How does an antibody grip a surface that mixes charged side chains, greasy patches and exposed backbone? It has to cover the nonpolar parts while finding partners for the polar groups it takes away from water. The surface in question belongs to a Brassica protein, the replication protein A 70 kDa DNA-binding subunit B/D first OB fold domain-containing protein. Every structure and binding outcome here comes from computer prediction, and none has been measured.

The target sequence, which may be a single domain, is: MAISRVFFSDLKTGKCSSVVEARLLRYWEARNVKRGWELMWVDMLLVDVNATMMQATISAHRVPRYQERLTAGAMYSMADFDVARCAQNFRLCDSSLMIRFNESTSFDEIDDRSLRCLRKHSGSVTSRS

The starting antibody Fv, with heavy (HC) and light (LC) variable domains each numbered sequentially, is: VH: EVKLQESGPSLVKPSQTLSLTCSVTGDSITRGYWSWIRQFPGNRLEYMGFVYYGGFTEYNPSLKSRISITRDTSKNQYYLDLNSVTTEDTAVYYCANEKLEYWGQGTTVTVSS VL: DIELTQSPATLSVTPGNSVSISCRASQSITLGSGMPMLFWYQQKSHESPRLLIKYAMMLESGIPSRFSGSGSGTDFTLSINSVETEDLAVYFCQQGLGILYTFGGGTKLEIK

Modelled complex:
């Protein structure tokens, strides 16, 4: 059976087992300046195919599982994550929700051939022929 | 060590297209974003935009009807095309990586009749 | 977009004295984690910009300890203790929070 595909606008608080396809626009390391710049988590900014932004976090102890796969600008298929409310002072975008990676979360780069047909801001198509 | 190097014409006539190449060595452009920045006379820096090797781009709104950033992963190069240039496009053009840690040497482009 | 306003535009200093350069953002560029997305660059004559300080406060490897940065939210400062003659340059702040980066207008440091 096919896994249900949803958009960021469909998300609700709680666990999400549906698949979202999104581009990783940027990510940052959140570090504790008072404790020798100790890594606390990785913050991510994502955009789906409907141009809806969503922020996500990966706690420090989970970062090694994903670190080699984080590529700014790449498209990903993601599933099995937690959705929580985002406090105003932690918001990176307009959404009041955020994604938190958990132990079950999949985050896999998807075929960039489909990405090369999309041009959002310049009006030209990036060729892959 | 990552190195970036701009190349292209130093003189472009008004209404023509400015075309530049950034050659990257010491890293692959198949990862991350790759940027173009320009510096006007008087030192003001302007971030022009970026490309991800899979084709995703974002452009400075002041340029978005005229700018195109593309890449060729087999040559490890990415490109800037700026259409319909005027004398106000005279600047030093830099390529740089996503986090702006590595910059090219810059190339001076003059737009003049 | 996020505008950065640097002041002063020009500083003149005698070697050995200290200086401070201000960068003010039009909106907060500090993440809720406390991580400020502000970066400082040095550009000497005929060179490309060189990264000095990341996240407002983290000195880049190989940069002399006389350089330091501070600030959060919208107000940031680059400080140079005991300025040396090789510090003659233009200094820029840059925000890294927006999807498109922006730069301050620059501060030219002149040596008396």
């Amino acid at each position: 059976m096919a896994i249900s595909r949803v958009f960021f606008s469909d998300l609700k608080t709680g666990k999400c087992s549906s698949v979202v396809e999104a581009r990783l626009l940027r990510y940052w390391e959140a570090r504790n300046v008072k404790r020798g710049w100790e890594l606390m988590w990785v913050d991510m900014l994502l955009v789906d195919v409907n141009a809806t932004m969503m922020q996500a976090t990966i706690s420090a102890h989970r970062v090694p599982r994903y670190q080699e796969r984080l590529t700014a600008g790449a498209m990903y298929s993601m599933a099995d994550f937690d959705v929580a409310r985002c406090a105003q002072n932690f918001r990176l975008c307009d959404s009041s929700l955020m994604i938190r990676f958990n132990e079950s979360t999949s985050f896999d780069e998807i075929d960039d051939r489909s990405l090369r047909c999309l041009r959002k801001h310049s009006g030209s198509v990036t060729s892959r022929s | 060590e990552v190195k970036l190097q701009e190349s292209g014409p130093s003189l472009v006539k008004p209404s023509q297209t400015l075309s530049l190449t950034c050659s990257v060595t010491g890293d692959s452009i198949t990862r991350g974003y790759w940027s173009w920045i320009r510096q006007f006379p008087g030192n003001r820096l302007e971030y022009m935009g970026f490309v991800y090797y899979g084709g995703f781009t974002e452009y400075n709104p002041s340029l978005k009807s005229r700018i195109s950033i593309t890449r060729d992963t087999s040559k490890n190069q990415y490109y800037l095309d700026l259409n319909s240039v005027t004398t106000e496009d005279t600047a030093v053009y830099y390529c740089a990586n996503e986090k702006l840690e590595y910059w090219g040497q810059g190339t001076t482009v003059t737009v003049s009749s | 977009d996020i505008e950065l306003t640097q002041s002063p535009a020009t500083l003149s200093v005698t070697p050995g004295n200290s200086v401070s350069i201000s960068c003010r953002a039009s909106q907060s560029i500090t993440l809720g984690s406390g991580m400020p997305m502000l970066f400082w660059y040095q550009q000497k004559s005929h060179e490309s910009p060189r990264l000095l300080i990341k996240y407002a406060m983290m000195l880049e490897s190989g940069i002399p300890s006389r350089f330091s940065g501070s600030g959060s939210g919208t107000d940031f400062t680059l400080s140079i203790n005991s300025v040396e003659t090789e510090d003659l340059a233009v200094y820029f702040c840059q925000q890294g929070l927006g999807i498109l980066y922006t730069f301050g207008g620059g501060t030219k440091l002149e040596i008396k």

Each variant is made from, and compared with, the incumbent, the best design so far. At the outset, HC loops sit against target Leu25, Ala72 and Gly73, while LC loops meet target Arg26, Trp37 and Trp41.

Would I regret ordering HC Gly54 to Ala, LC Ser33 to Gly and LC Tyr55 to Asp together? Probably; predicted binding gets worse. LC Ser33 packs on target Trp41 in the incumbent, and LC Tyr55 grazes target Trp37. The edits trim side chains beside both rings, but the variant has no reliable pose to show which one matters.

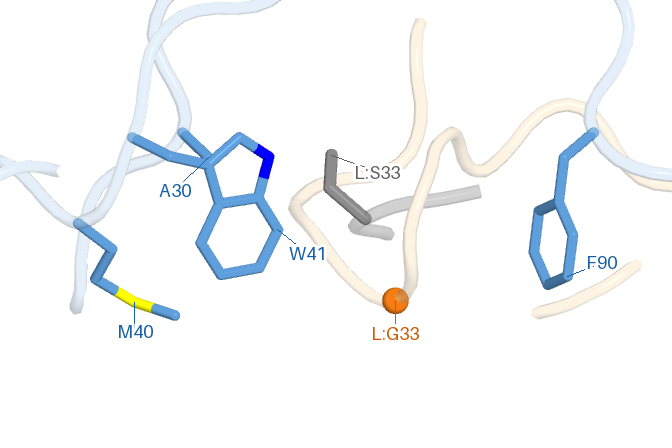
LC Ser33 to Gly near target Met40, Trp41 and Phe90, with the old side chain gray, the new one orange and target residues blue. Here and below, any dashes link polar atoms that lie close in one sampled model; the discussion ignores those that don't recur across predictions.

True or false: HC Tyr53 to Arg, HC Glu58 to Ile and LC Met35 to Gln would favor binding? True, by a large predicted margin, and this becomes the incumbent. In CDR-L1, Met35 only packs on target Arg31 and Trp37; Gln35 keeps the Trp37 contact and hydrogen-bonds to the Arg31 backbone. HC Arg53 finds no lasting partner, and HC Ile58 just brushes target Leu25. The pose also shifts, giving HC Tyr52 a hydrogen bond to the Leu25 backbone. Satisfying exposed backbone plausibly helps, though no edit can be credited alone.

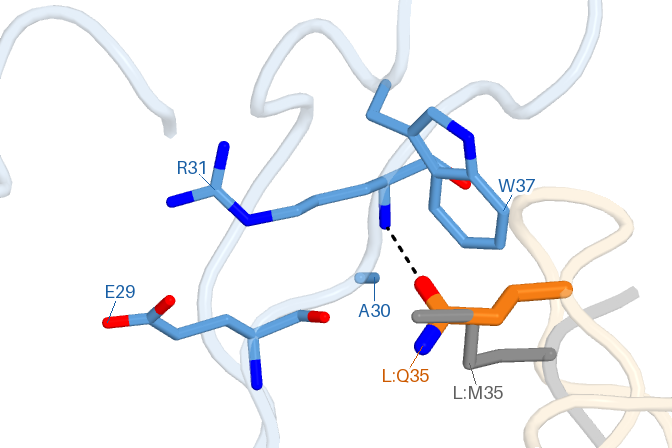
LC Met35 to Gln beside target Glu29, Arg31 and Trp37.

Do LC Gly32 to Tyr and LC Gly98 to Gln gain affinity? No, predicted affinity falls steeply, and no dependable pose emerges. In the incumbent, LC Gly32 lies close to target Trp41 and Phe90, and the LC Gly98 backbone bonds to target Arg26. Either spot may need glycine's small size or flexibility.

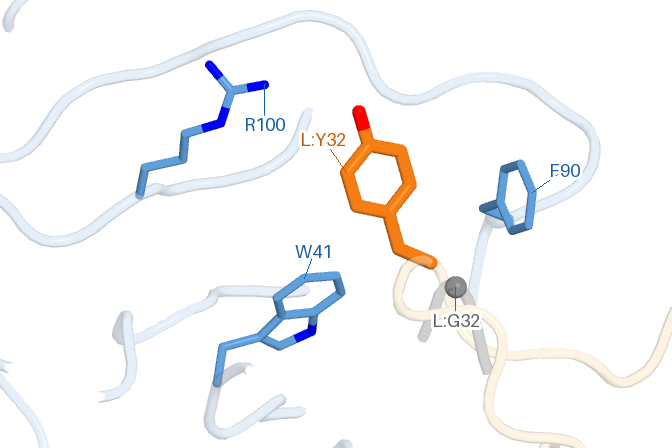
LC Gly32 to Tyr with target Trp41, Phe90 and Arg100.

Is the HC Gly32 to Tyr variant worse at binding than the incumbent? No, it is predicted to be about equivalent, and the incumbent stays. The glycine in CDR-H1 only skims target Ala72, and after a shift in pose the tyrosine holds on to nothing, so its ring apparently adds little.

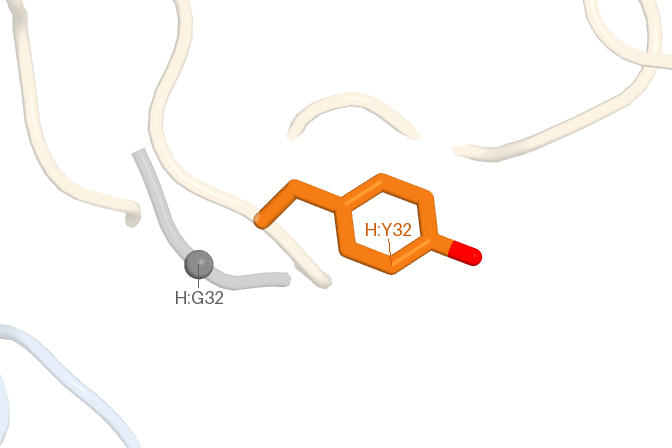
HC Gly32 to Tyr, with the old binder laid onto the new pose and no target residue near enough to draw.

Is HC Phe56 to Val with LC Gly32 to Tyr an order I'd regret? Probably; modelled binding gets much worse, and the complex cannot be placed with confidence. Valine removes the ring that rests on target Arg23. Tyrosine at LC 32 has now featured in two heavy losses, which suggests crowding, although it has company both times.

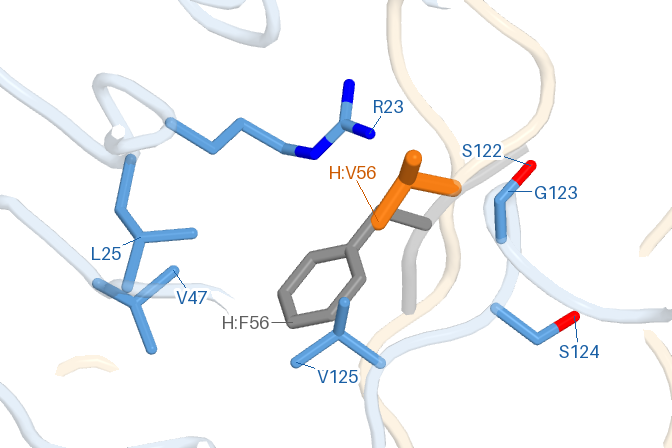
HC Phe56 to Val near target Arg23, Leu25 and Val47.

True or false: HC Tyr52 to Arg, HC Phe56 to Gln and LC Met58 to Leu would favor binding? False; they are predicted to disfavor it strongly. The incumbent's HC Tyr52 bonds to the target Leu25 backbone and covers Leu25, Ala72 and Gly73, a patch with little to offer a charge. The residues resting on target Arg23 and Trp37 change too, and the uncertain pose cannot separate these effects.

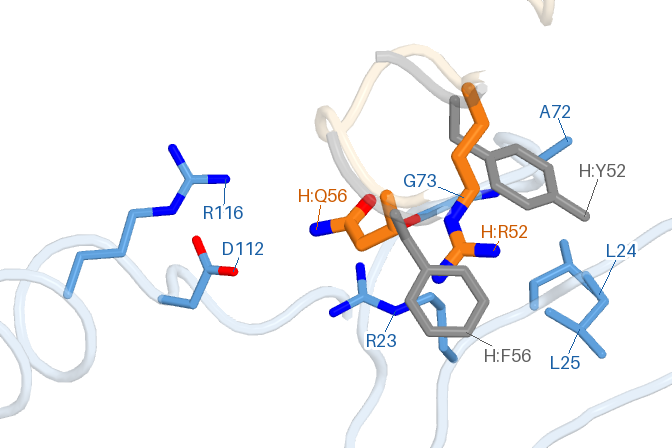
HC Tyr52 to Arg and HC Phe56 to Gln, laid onto the earlier design's pose, with target Arg23, Leu25, Ala72 and Gly73.

Is there affinity to gain from HC Phe56 to Met, LC Ser33 to Glu and LC Leu97 to Tyr? No, computed affinity drops sharply, with no trustworthy pose. The original residues pack on target Arg23, on Ala30 and Trp41, and on Leu92, respectively. Losing a ring, burying an acid or adding bulk could each be responsible.

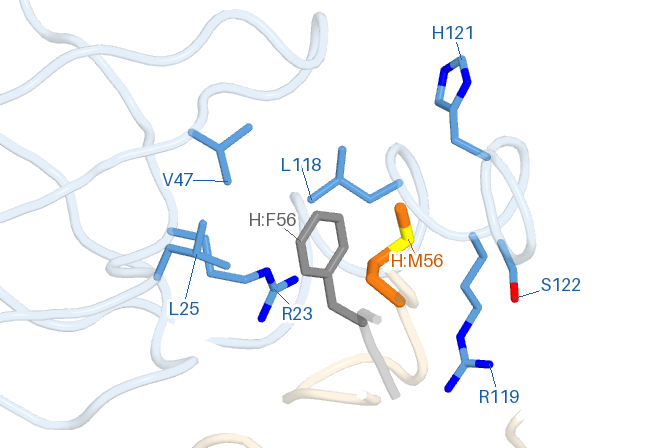
HC Phe56 to Met near target Arg23, Leu25 and Arg119.

Does LC Gln35 to Tyr bind worse than the incumbent? Yes, far worse in the prediction, and the pose becomes unreliable. This lone edit removes the amide that bonds to the target Arg31 backbone while lying against Trp37. A rigid ring probably cannot fit the same space and make the same bond.

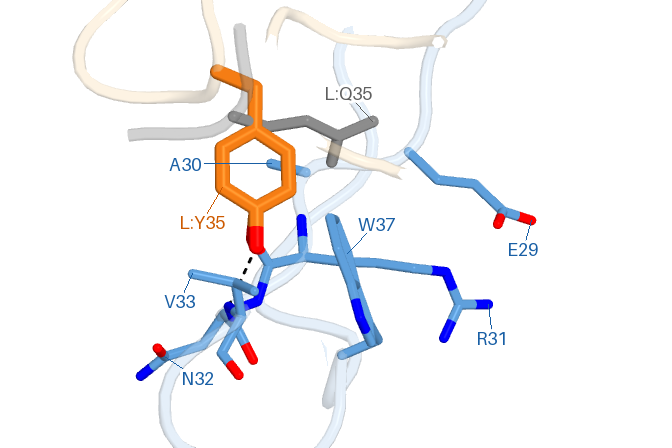
LC Gln35 to Tyr among target Glu29, Arg31, Val33 and Trp37.

Would I regret ordering HC Phe56 to Tyr with LC Ile99 to Leu? No, predicted binding improves, and both edits pass into the new incumbent. HC Tyr56 keeps a ring on target Arg23. In CDR-L3, Leu99 retains the isoleucine's packing and backbone hydrogen bond with target Arg26 and, in a shifted pose, also reaches Leu25 and Leu45. Better nonpolar fit is a plausible cause, but the pair is not tested apart.

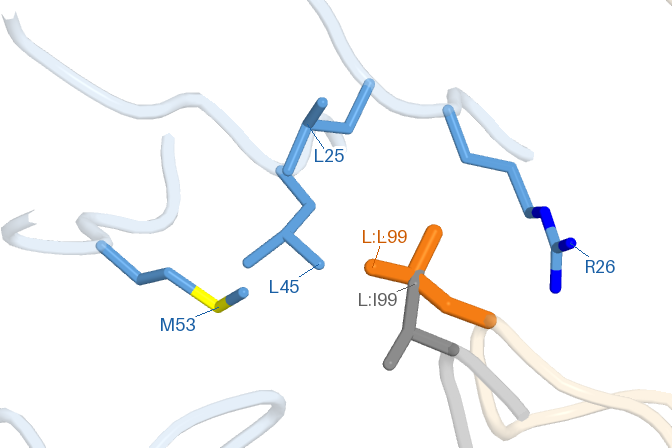
LC Ile99 to Leu against target Leu25, Arg26 and Leu45.

True or false: LC Ser33 to Asp with LC Gly96 to Tyr would favor binding? False; modelled binding is far weaker, with no clear pose. The incumbent's LC Ser33 nestles against target Ala30, Arg31 and Trp41 and bonds to the Arg31 backbone, while LC Gly96 skirts target Arg26 and Trp28. Charge at the first site or bulk at the second may be hard to accommodate.

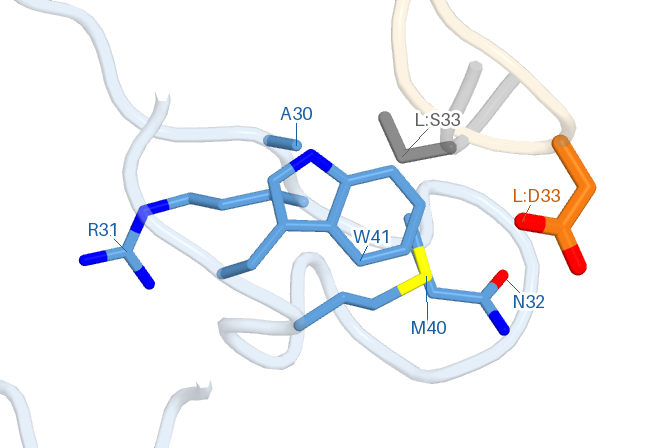
LC Ser33 to Asp near target Ala30, Arg31 and Trp41.

Do HC Arg53 to Asn and LC Tyr101 to Val raise affinity? No, they greatly reduce predicted affinity. HC Arg53 now packs on target Thr71, whereas asparagine makes only glancing contacts. LC Tyr101 lies against target Arg26, and valine loses touch with it. Both shorter side chains give up packing, and new hydrogen bonds elsewhere apparently fail to compensate.

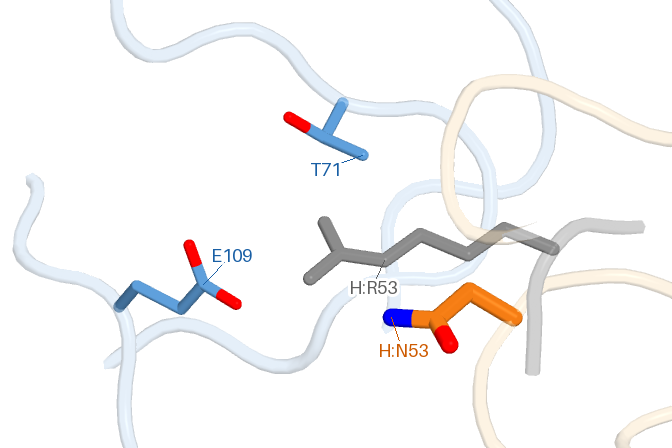
HC Arg53 to Asn with target Thr71 and Glu109.

Is the LC Tyr101 to Arg variant a poorer binder than the incumbent? Yes, it is predicted to be worse. A positive charge now sits near target Arg26 in place of the ring, and LC Gln35 also loses its packing on target Trp37. Together with the valine variant, this suggests that Arg26 prefers an aromatic neighbor.

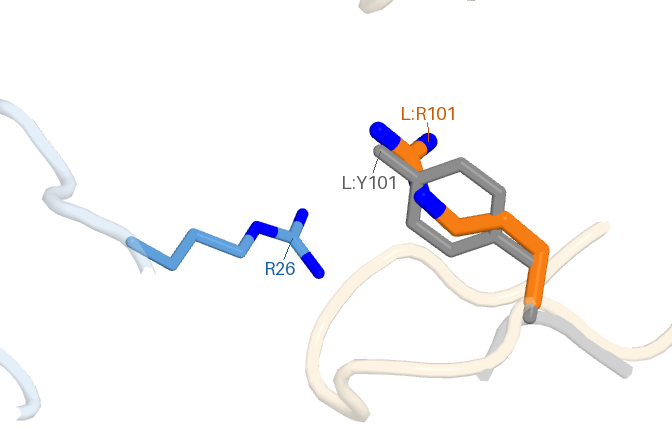
LC Tyr101 to Arg beside target Arg26.

Would I regret a variant carrying HC Gly32 to Arg, HC Phe50 to Pro and LC Leu97 to Tyr? Probably; computed binding gets much worse. LC Tyr97 gains a hydrogen bond to the target Arg91 backbone, but neither new HC residue engages the target. The pose moves, and CDR-L1 loses contacts with target Ala30, Arg31 and Trp37. Proline may also distort the base of CDR-H2.

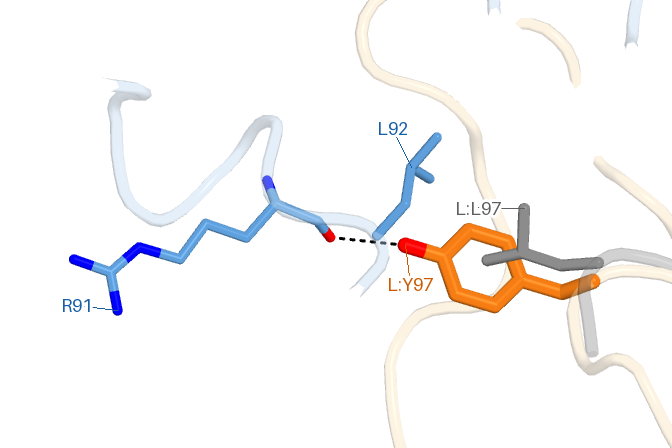
LC Leu97 to Tyr with target Arg91 and Leu92.

True or false: HC Gly32 to Gln, HC Arg53 to Tyr and HC Tyr56 to Trp would favor binding? False; the prediction is weaker binding. HC Gln32 has no stable contact, but HC Tyr53 adds packing on target Ala74, HC Trp56 adds target Arg119, and HC Arg31 gains a salt bridge to target Glu109. As the pose shifts, however, CDR-L1 loses those same contacts with target Ala30, Arg31 and Trp37, which may outweigh the gains.

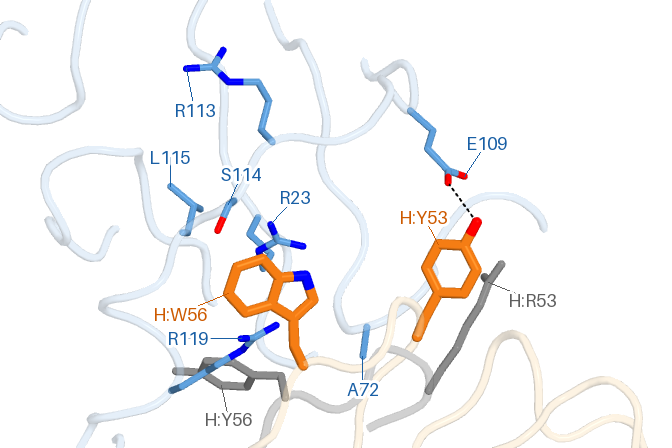
HC Tyr56 to Trp and HC Arg53 to Tyr near target Arg23, Ala72, Glu109 and Arg119.

Is LC Gly34 to Arg a gain-of-affinity edit? Yes, predicted affinity improves, making this the incumbent. Glycine merely brushes target Arg31 and Val33. Arginine packs among target Ala30, Trp41, Phe90 and Leu92, forms a salt bridge with Asp43 and bonds to the Phe90 backbone. Its long chain and charged tip seem well matched to a greasy pocket containing an acid. In the shifted pose, LC Ser33 loses its bond to target Arg31, while LC Gly32 and Gln35 gain bonds to the target backbone.

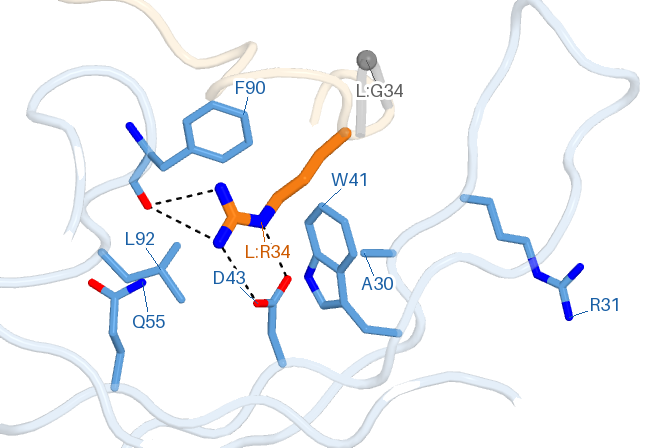
LC Gly34 to Arg among target Trp41, Asp43, Phe90 and Leu92.

Does combining LC Ser33 to Asp, LC Gln35 to Met and LC Met57 to Ser make a worse binder? Yes, a far worse one by prediction. LC Met35 packs on target Glu29, Ala30 and Arg31 but lacks glutamine's hydrogen bonds there. LC Ser57 gives up methionine's packing on target Val33 and Trp37, and position 33 moves from target Met40 to Phe90. LC Arg34 also loses some packing, so the damage is probably shared.

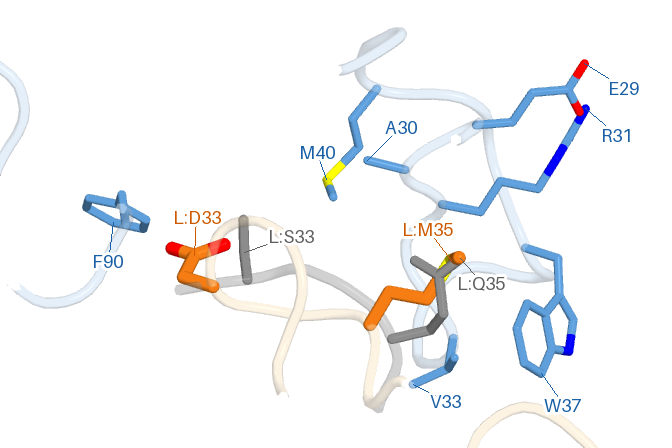
LC Gln35 to Met and LC Ser33 to Asp near target Glu29, Arg31, Trp37 and Phe90.

Which design comes out best? The LC Arg34 variant, which has a confidently modelled interface and is predicted to bind far better than the start. It carries HC Tyr53 to Arg, Phe56 to Tyr and Glu58 to Ile, plus LC Gly34 to Arg, Met35 to Gln and Ile99 to Leu.

Its sequence is: VH: EVKLQESGPSLVKPSQTLSLTCSVTGDSITRGYWSWIRQFPGNRLEYMGFVYRGGYTIYNPSLKSRISITRDTSKNQYYLDLNSVTTEDTAVYYCANEKLEYWGQGTTVTVSS VL: DIELTQSPATLSVTPGNSVSISCRASQSITLGSRQPMLFWYQQKSHESPRLLIKYAMMLESGIPSRFSGSGSGTDFTLSINSVETEDLAVYFCQQGLGLLYTFGGGTKLEIK

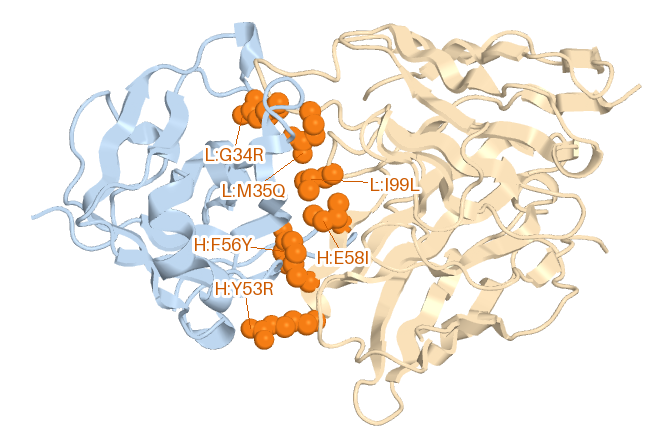
The whole final complex, with the target pale blue, the binder pale orange and side chains that differ from the start as orange spheres.

What does this target want from a binder? The predictions favor arginine at LC 34 to pair with target Asp43, and glutamine at LC 35 to bond to the backbone of target Glu29 and Arg31. Around them, they favor small, uncharged residues at LC 32 and 33, and methionines at LC 57 and 58 over target Trp37. Target Arg26 is held by the backbone of LC Gly98 and Leu99, the ring of LC Tyr101 and a hydrogen bond from HC Tyr33. HC Tyr52 covers target Leu25, Ala72 and Gly73, HC Tyr56 rests on target Arg23, and HC Arg53 ends up salt-bridged to target Glu109.

Single edits argue against tyrosine at LC 35 and arginine at LC 101. Combined edits suggest, less firmly, avoiding bulk at LC 32, 96, 97 and 98, acids at LC 33, nonaromatic residues at HC 56, and new contacts that come at the expense of the CDR-L1 grip.